The target is the bacterial ribosome maturation factor RimM.

Target sequence: MTDRILIARIGAPHGVKGEVRLFAFGEDPLALKRYPLTDESGARRFKVQSLRAAKDHFVARLEGIADRNAAEALTNTDLFVPRDALPAAEDEDTFYHADLMGLRVEDQSGALLGTVLAMHDFGAGDVLEYTPEGGGRTLLLPFTKAAVPVVDVPGGRIVVVPDTNPDETPPEDADQA

Starting binder sequence: SKIDEVFDLVEKKVKDKKSLKFLRRLRKFYKENPPDMNAEELLKMVIRNLKHYQKYLQPSKWPQ

A model of the two together, with the target as the first chain:
């Protein structure tokens, strides 16, 4: 389990005044301006002062990096953010997989059912997988408001509707049908 | 190119549209910023980057 999440990678210098090209691993690159960025060890800190989309990449100005030689020294540097500092997605109905992993799974009465293990995309929509309280086989249910009426990331929990989920997860063998 | 060959191999094994979009963005970046790696090292790095994206950074929509 990593305490830091790879969120960006610095590419070649852009111009002569210290800007760099940047690859953003996540889907909201503008949030990089708010992150407490570090190298992998956490020893070196970085701050994105400005970030703009270019046609095929991003261009960033980093605090303290004012010329091409300084920018060139950063080429291929990986940038990390602490896991708990990963910002929420812009859309309130969108969640990063990291935000959901480890959340408490409750029924509608608040009773503990298990813990979120993973999110999957099997091509027909996202599927939540959780480990039931007490162990055993993991359970799958569609990640929809009908099956998962509450997602409370700050509160550390989700609520699921148990009667709609695990015994109705076809197909067992689509290729043979 | 070596970069294109590696990404073609990885893309053949990927089914979901979000991961394919991620790989295409990453391919573009490595073509502009070629790492000093042989094809085997590059393949391992691309797979590691993809698995990291899929595990942590891929978004899920919560529709009605």
């Amino acid at each position: 389990m990593t305490d830091r999440i790879l969120i960006a990678r610095i590419g070649a210098p852009h111009g002569v005044k210290g800007e760099v090209r940047l690859f953003a691993f996540g889907e909201d690159p503008l949030a990089l301006k708010r992150y407490p960025l570090t190298d992998e060890s956490g020893a070196r800190r970085f701050k994105v002062q400005s970030l703009r989309a270019a046609k095929d990449h991003f261009v960033a100005r980093l605090e303290g990096i004012a010329d091409r030689n300084a920018a060139e020294a950063l080429t291929n540097t990986d940038l990390f953010v602490p896991r708990d500092a990963l910002p929420a997605a812009e859309d309130e109905d969108t969640f990063y997989h990291a935000d959901l992993m480890g959340l408490r799974v409750e029924d509608q009465s608040g009773a503990l059912l298990g813990t979120v293990l993973a999110m999957h995309d099997f091509g027909a929509g996202d599927v939540l997988e959780y480990t039931p309280e007490g162990g055993g086989r993991t359970l799958l249910l569609p990640f929809t408001k009908a099956a998962v009426p509450v997602v409370d990331v700050p509160g550390g929990r989700i609520v699921v509707v148990p009667d709609t989920n695990p015994d109705e997860t076809p197909p067992e063998d689509a290729d043979q049908a | 190119s070596k970069i294109d060959e590696v990404f073609d191999l990885v893309e053949k094994k990927v089914k979901d549209k979000k991961s394919l979009k991620f790989l295409r963005r990453l391919r573009k970046f490595y073509k502009e910023n070629p790492p000093d790696m042989n094809a085997e090292e590059l393949l391992k790095m691309v797979i590691r980057n993809l698995k990291h994206y899929q595990k942590y950074l891929q978004p899920s929509k919560w529709p009605q």

All structures and outcomes here are computed predictions, not experimental measurements.

Round 1. Is the binder change R25M deleterious to binding of the target?

Prediction: Yes, deleterious. Binder R25, in helix 2, rests against target F23 and hydrogen-bonds to the backbone of target A24. Methionine's side chain cannot donate that bond, which may explain why the variant cannot be placed reliably. The starting design remains the baseline.

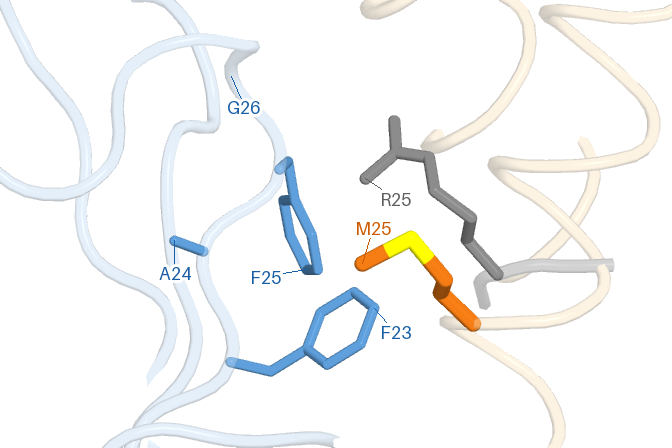
R25M beside target F23, A24 and F25, with the old side chain gray, the new one orange and target residues blue. The close-ups each come from a single predicted structure, whose polar contacts are dashed; some don't hold up in repeat predictions, and the text doesn't count them.

Round 2. What is the expected binding outcome of L57F with Q58S?

Prediction: Probably much improved binding. At the end of binder helix 3, L57 touches target I7 and F25; phenylalanine also reaches I5 and G26. In the following loop, S58 keeps a backbone hydrogen bond to target H97 but loses glutamine's packing there. Fuller coverage of a hydrophobic patch is a plausible cause, though neither change is tested alone. Both enter the baseline.

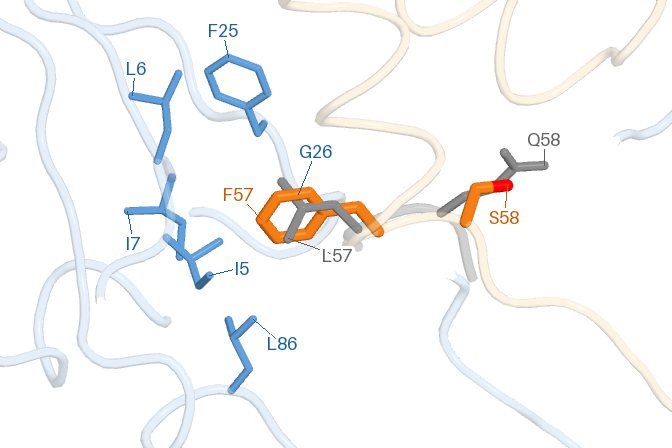
L57F and Q58S near target I5, I7, F25 and G26, with the old binder laid onto the new pose.

Round 3. Would you kindly say whether R25P with F57M is predicted to improve on the baseline?

Prediction: No, a large step backward. No dependable complex emerges. Proline removes binder R25's hydrogen bonds to the backbone of target A24 and F25 and tends to distort helices, while methionine replaces the ring covering target I5 and I7. Either could be responsible, and both are dropped.

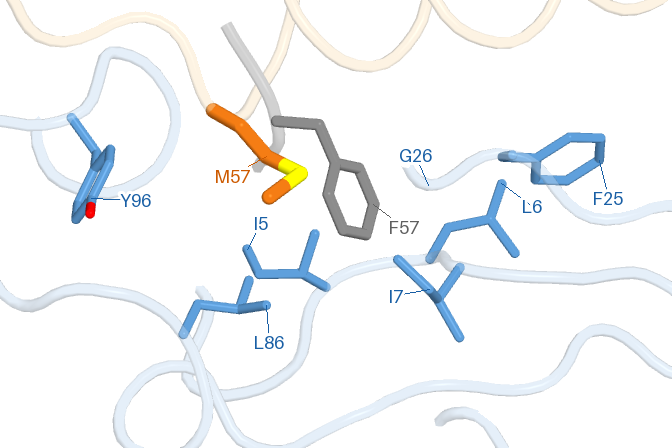
F57M among target I5, I7, F25 and G26.

Round 4. Is the combination K55L, Y56F and S60T deleterious to binding?

Prediction: No; it is advantageous. In binder helix 3, L55 loses lysine's contact with target M101 but gains a backbone hydrogen bond to H97. F56 keeps tyrosine's neighbours, target I5, R83, L86 and A98. In the binder's tail, T60 gives up a hydrogen bond to target H97 but adds packing against F95, H97 and M119. Its extra methyl may fill the site better, but the gain belongs to the set, which joins the baseline.

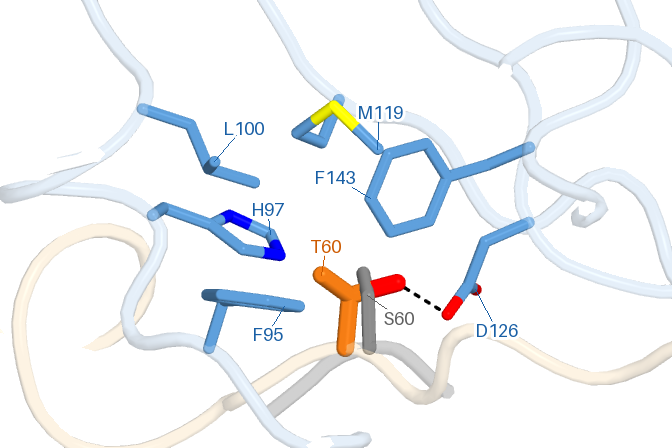
S60T among target F95, H97, M119, D126 and F143.

Round 5. What is the expected binding outcome of R25M, F29W and Y53V together?

Prediction: Probably much diminished binding. The binder's position becomes uncertain. R25M was already unfavorable alone. Binder F29, in helix 2, nestles among target G11, R21, L22, F23 and H57, where tryptophan may be too large. Binder Y53 only grazes target F25. The baseline stands.

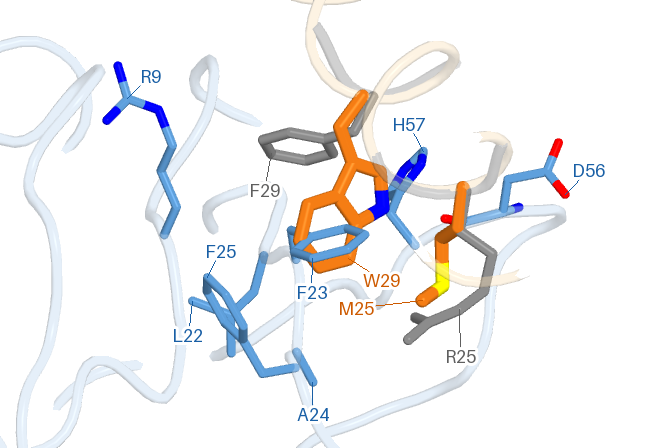
F29W and R25M near target L22, F23 and A24, with the variant laid onto the earlier design's pose.

Round 6. Is the Q54Y variant predicted to be an improvement on the baseline?

Prediction: Yes, an improvement. Binder Q54, in helix 3, offers only a backbone hydrogen bond to target H97. Tyrosine keeps it, lays its ring against H97 and M101, and hydrogen-bonds to the backbone of target M119. The site apparently rewards an aromatic ring with a polar tip. Y54 is carried forward.

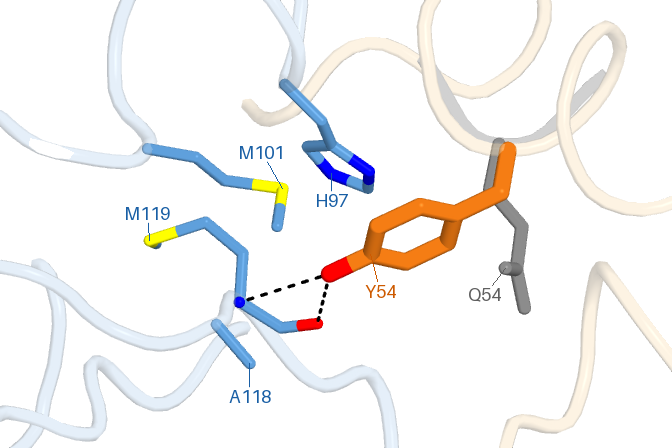
Q54Y beside target H97, M101 and M119.

Round 7. Are M45E, H52N and P59K together deleterious to binding?

Prediction: No, they are neutral. In binder helix 3, E45 forms a salt bridge with target R9 but sits near the like-charged D78, and N52 trades contact with target I5 for F25. In the tail, K59 pairs with target E90. Elsewhere, binder R48 loses its salt bridge to target E40. Gains and losses may cancel, and the baseline is unchanged.

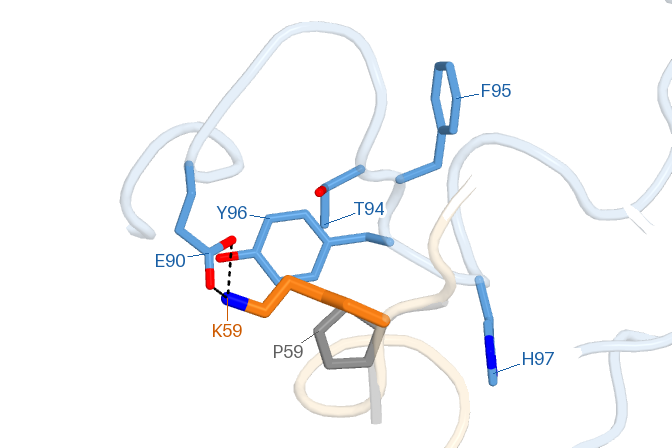
P59K near target E90, T94, F95 and Y96.

Round 8. What is the expected binding outcome of D16N with M45E?

Prediction: Probably diminished binding. Binder D16, in a loop, hydrogen-bonds to the backbone of target D121, whereas asparagine merely brushes that region. E45 again sits between the attraction of target R9 and the repulsion of D78, and the bridge from binder R48 to target E40 again disappears. Since E45 was tolerated in round 7, suspicion leans toward D16N, without proof. Neither is kept.

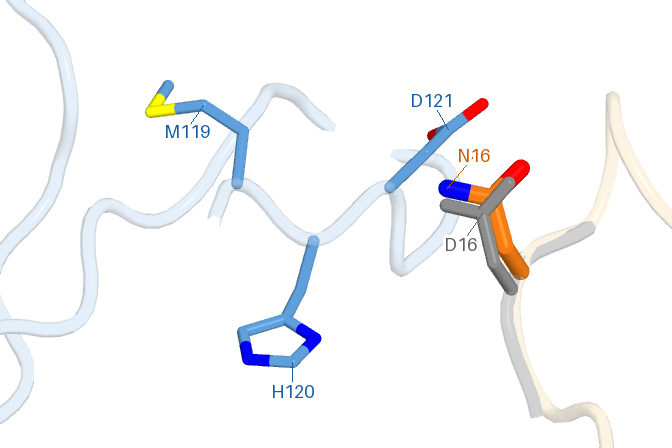
D16N beside target M119, H120 and D121.

Round 9. Would you kindly say whether F22W, F29Y and Y53K are predicted to improve on the baseline?

Prediction: No, a large step backward. The model finds no trustworthy arrangement. Binder F22, in helix 2, lies against target F23 and F25, and binder F29 also meets F23. Enlarging both rings could crowd this surface, though the new charge at binder position 53 may contribute. All are discarded.

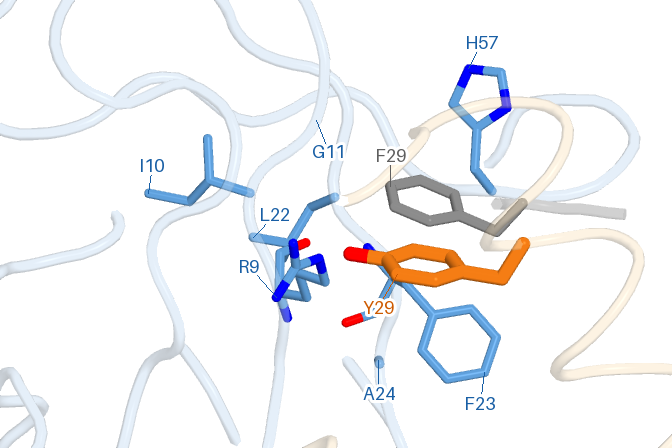
F29Y near target R9, G11, L22 and F23, with the variant laid onto the earlier design's pose.

Round 10. Is K13Q with T60N deleterious to binding?

Prediction: Yes, strongly deleterious. The binder no longer docks convincingly. Its K13, in helix 1, has no lasting target contact, while its T60 fits against target M119, D126 and F143. Asparagine's larger, more polar side chain is the likelier problem, though an effect of K13Q on the fold cannot be excluded. The baseline holds.

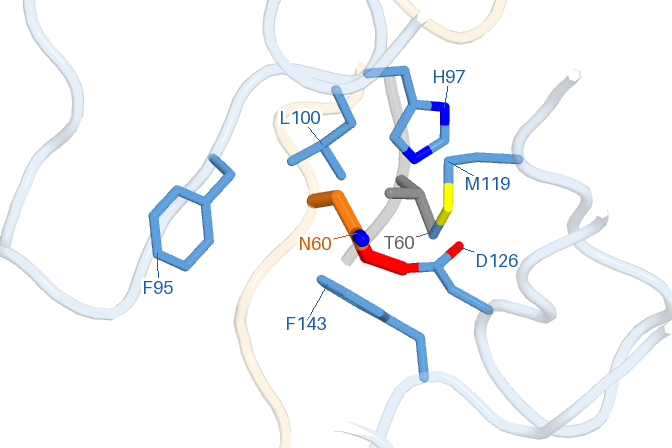
T60N among target F95, M119, D126 and F143.

Round 11. What is the expected binding outcome of L55K?

Prediction: Probably unchanged binding. Both residues touch target A98 and make backbone hydrogen bonds to H97 and A98, so the main chain seems to do the work. This suggests that round 4 owed more to Y56F or S60T. L55 stays.

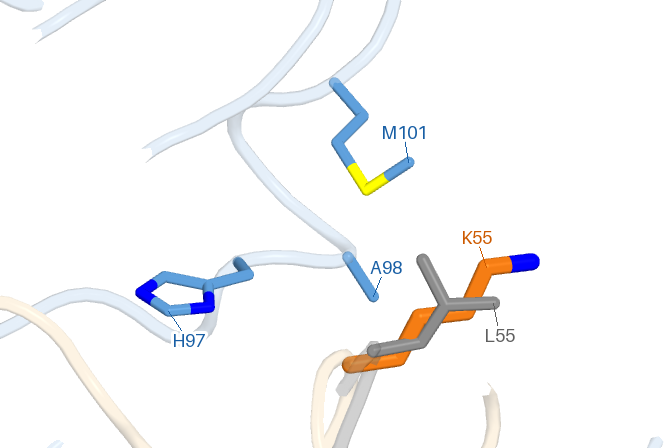
L55K beside target H97, A98 and M101.

Round 12. Is the P34H, T60R and P63Q variant predicted to be an improvement on the baseline?

Prediction: No, a large step backward. Its placement is unreliable. Arginine may overfill the space binder T60 occupies beside target M119 and F143. Binder P63 touches target T144 and makes a backbone hydrogen bond to K145, and replacing it could loosen the tail. Binder P34, in a loop, only skims target N76. The causes cannot be separated, and nothing is kept.

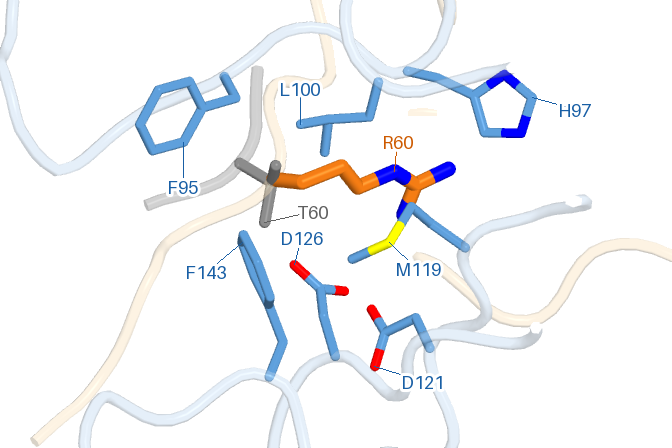
T60R near target M119, D121, D126 and F143.

Round 13. Is H52N with P59K deleterious to binding?

Prediction: No, it is neutral. Binder N52 preserves histidine's hydrogen bond to the backbone of target L6. Binder P59 touches target T94, and lysine adds F95, Y96 and a salt bridge to E90. Exposure to water may make that bridge worth little. The baseline is retained.

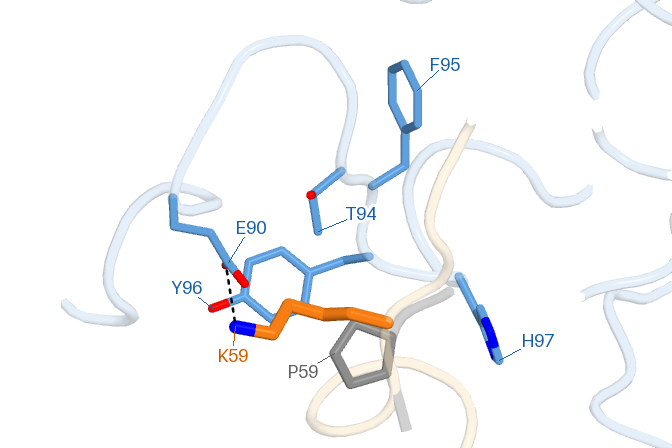
P59K beside target E90, T94, F95 and Y96.

Round 14. What is the expected binding outcome of N49F with H52N?

Prediction: Probably diminished binding. Binder N49, in helix 3, touches target F25, and phenylalanine extends to L6 and R9, while N52 behaves as before. However, binder F29 and Y30 lose contact with target R9, and F29 also leaves G11. The new ring may displace more useful packing. The pair is dropped.

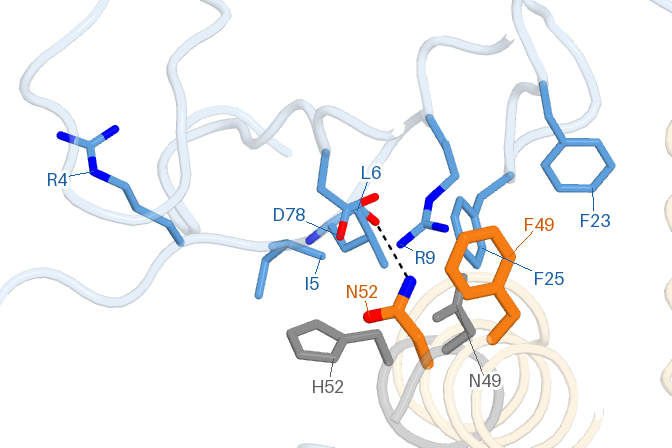
H52N and N49F near target I5, L6, R9 and F25.

Round 15. Would you kindly say whether I47L with P59K is predicted to improve on the baseline?

Prediction: No, roughly equal. Binder position 47, in helix 3, makes no persistent target contact with either side chain. Binder K59 again reaches target E90 without evident benefit. Neither change is adopted.

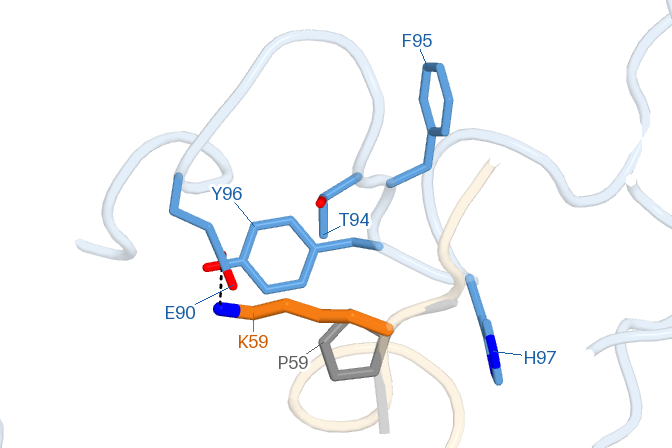
P59K near target E90, T94 and Y96.

Round 16. Is H52N alone deleterious to binding?

Prediction: No, it is neutral. Asparagine exchanges target I5 for F25 and keeps the hydrogen bond to the L6 backbone, which presumably makes it an adequate substitute. This points to N49F as the liability in round 14. H52 stays.

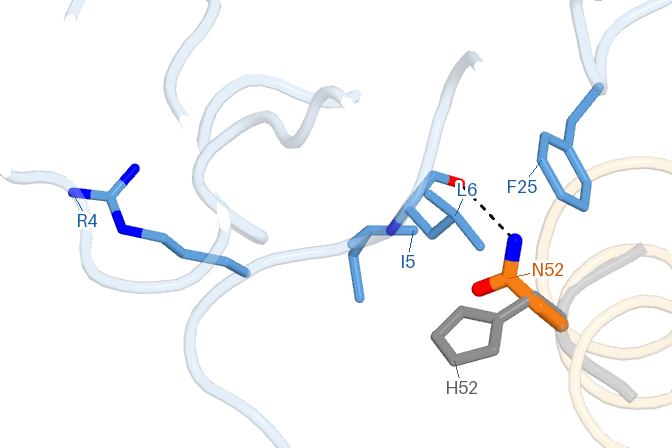
H52N beside target I5, L6 and F25.

The best design comes from round 6 and carries Q54Y, K55L, Y56F, L57F, Q58S and S60T. It has a confidently modelled interface and is predicted to bind far better than the start.

Final binder sequence: SKIDEVFDLVEKKVKDKKSLKFLRRLRKFYKENPPDMNAEELLKMVIRNLKHYYLFFSPTKWPQ

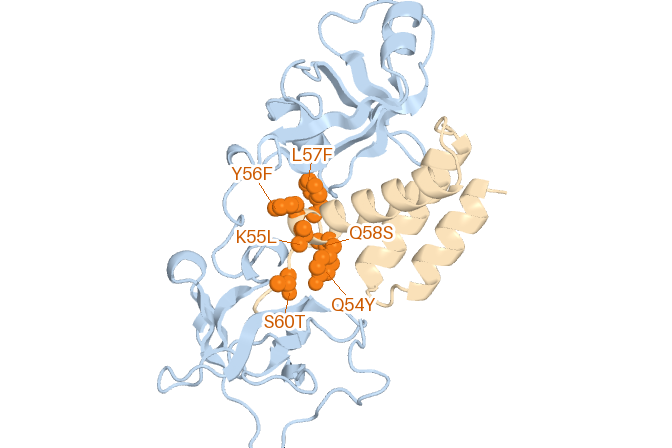
The final complex, with the target pale blue, the binder pale orange and side chains that differ from the start as orange spheres.

The predictions favor aromatic residues at the end of binder helix 3: tyrosine at 54 against target H97 and M101, and phenylalanines at 56 and 57 over the patch around target I5. In helix 2, they favor arginine at 25, bonding to the target backbone, flanked by F22 and F29 against target F23. The binder's tail is best served by compact threonine at 60, with W62, never varied, anchored among target F95, F143 and V150.

Binder positions 47, 52, 55 and 59 tolerate the alternatives tried, and added salt bridges bring no predicted gain. The predictions argue against replacing R25 and, less conclusively because the changes came in groups, against losing D16 or putting bulkier side chains at binder positions 22, 29, 49 and 60.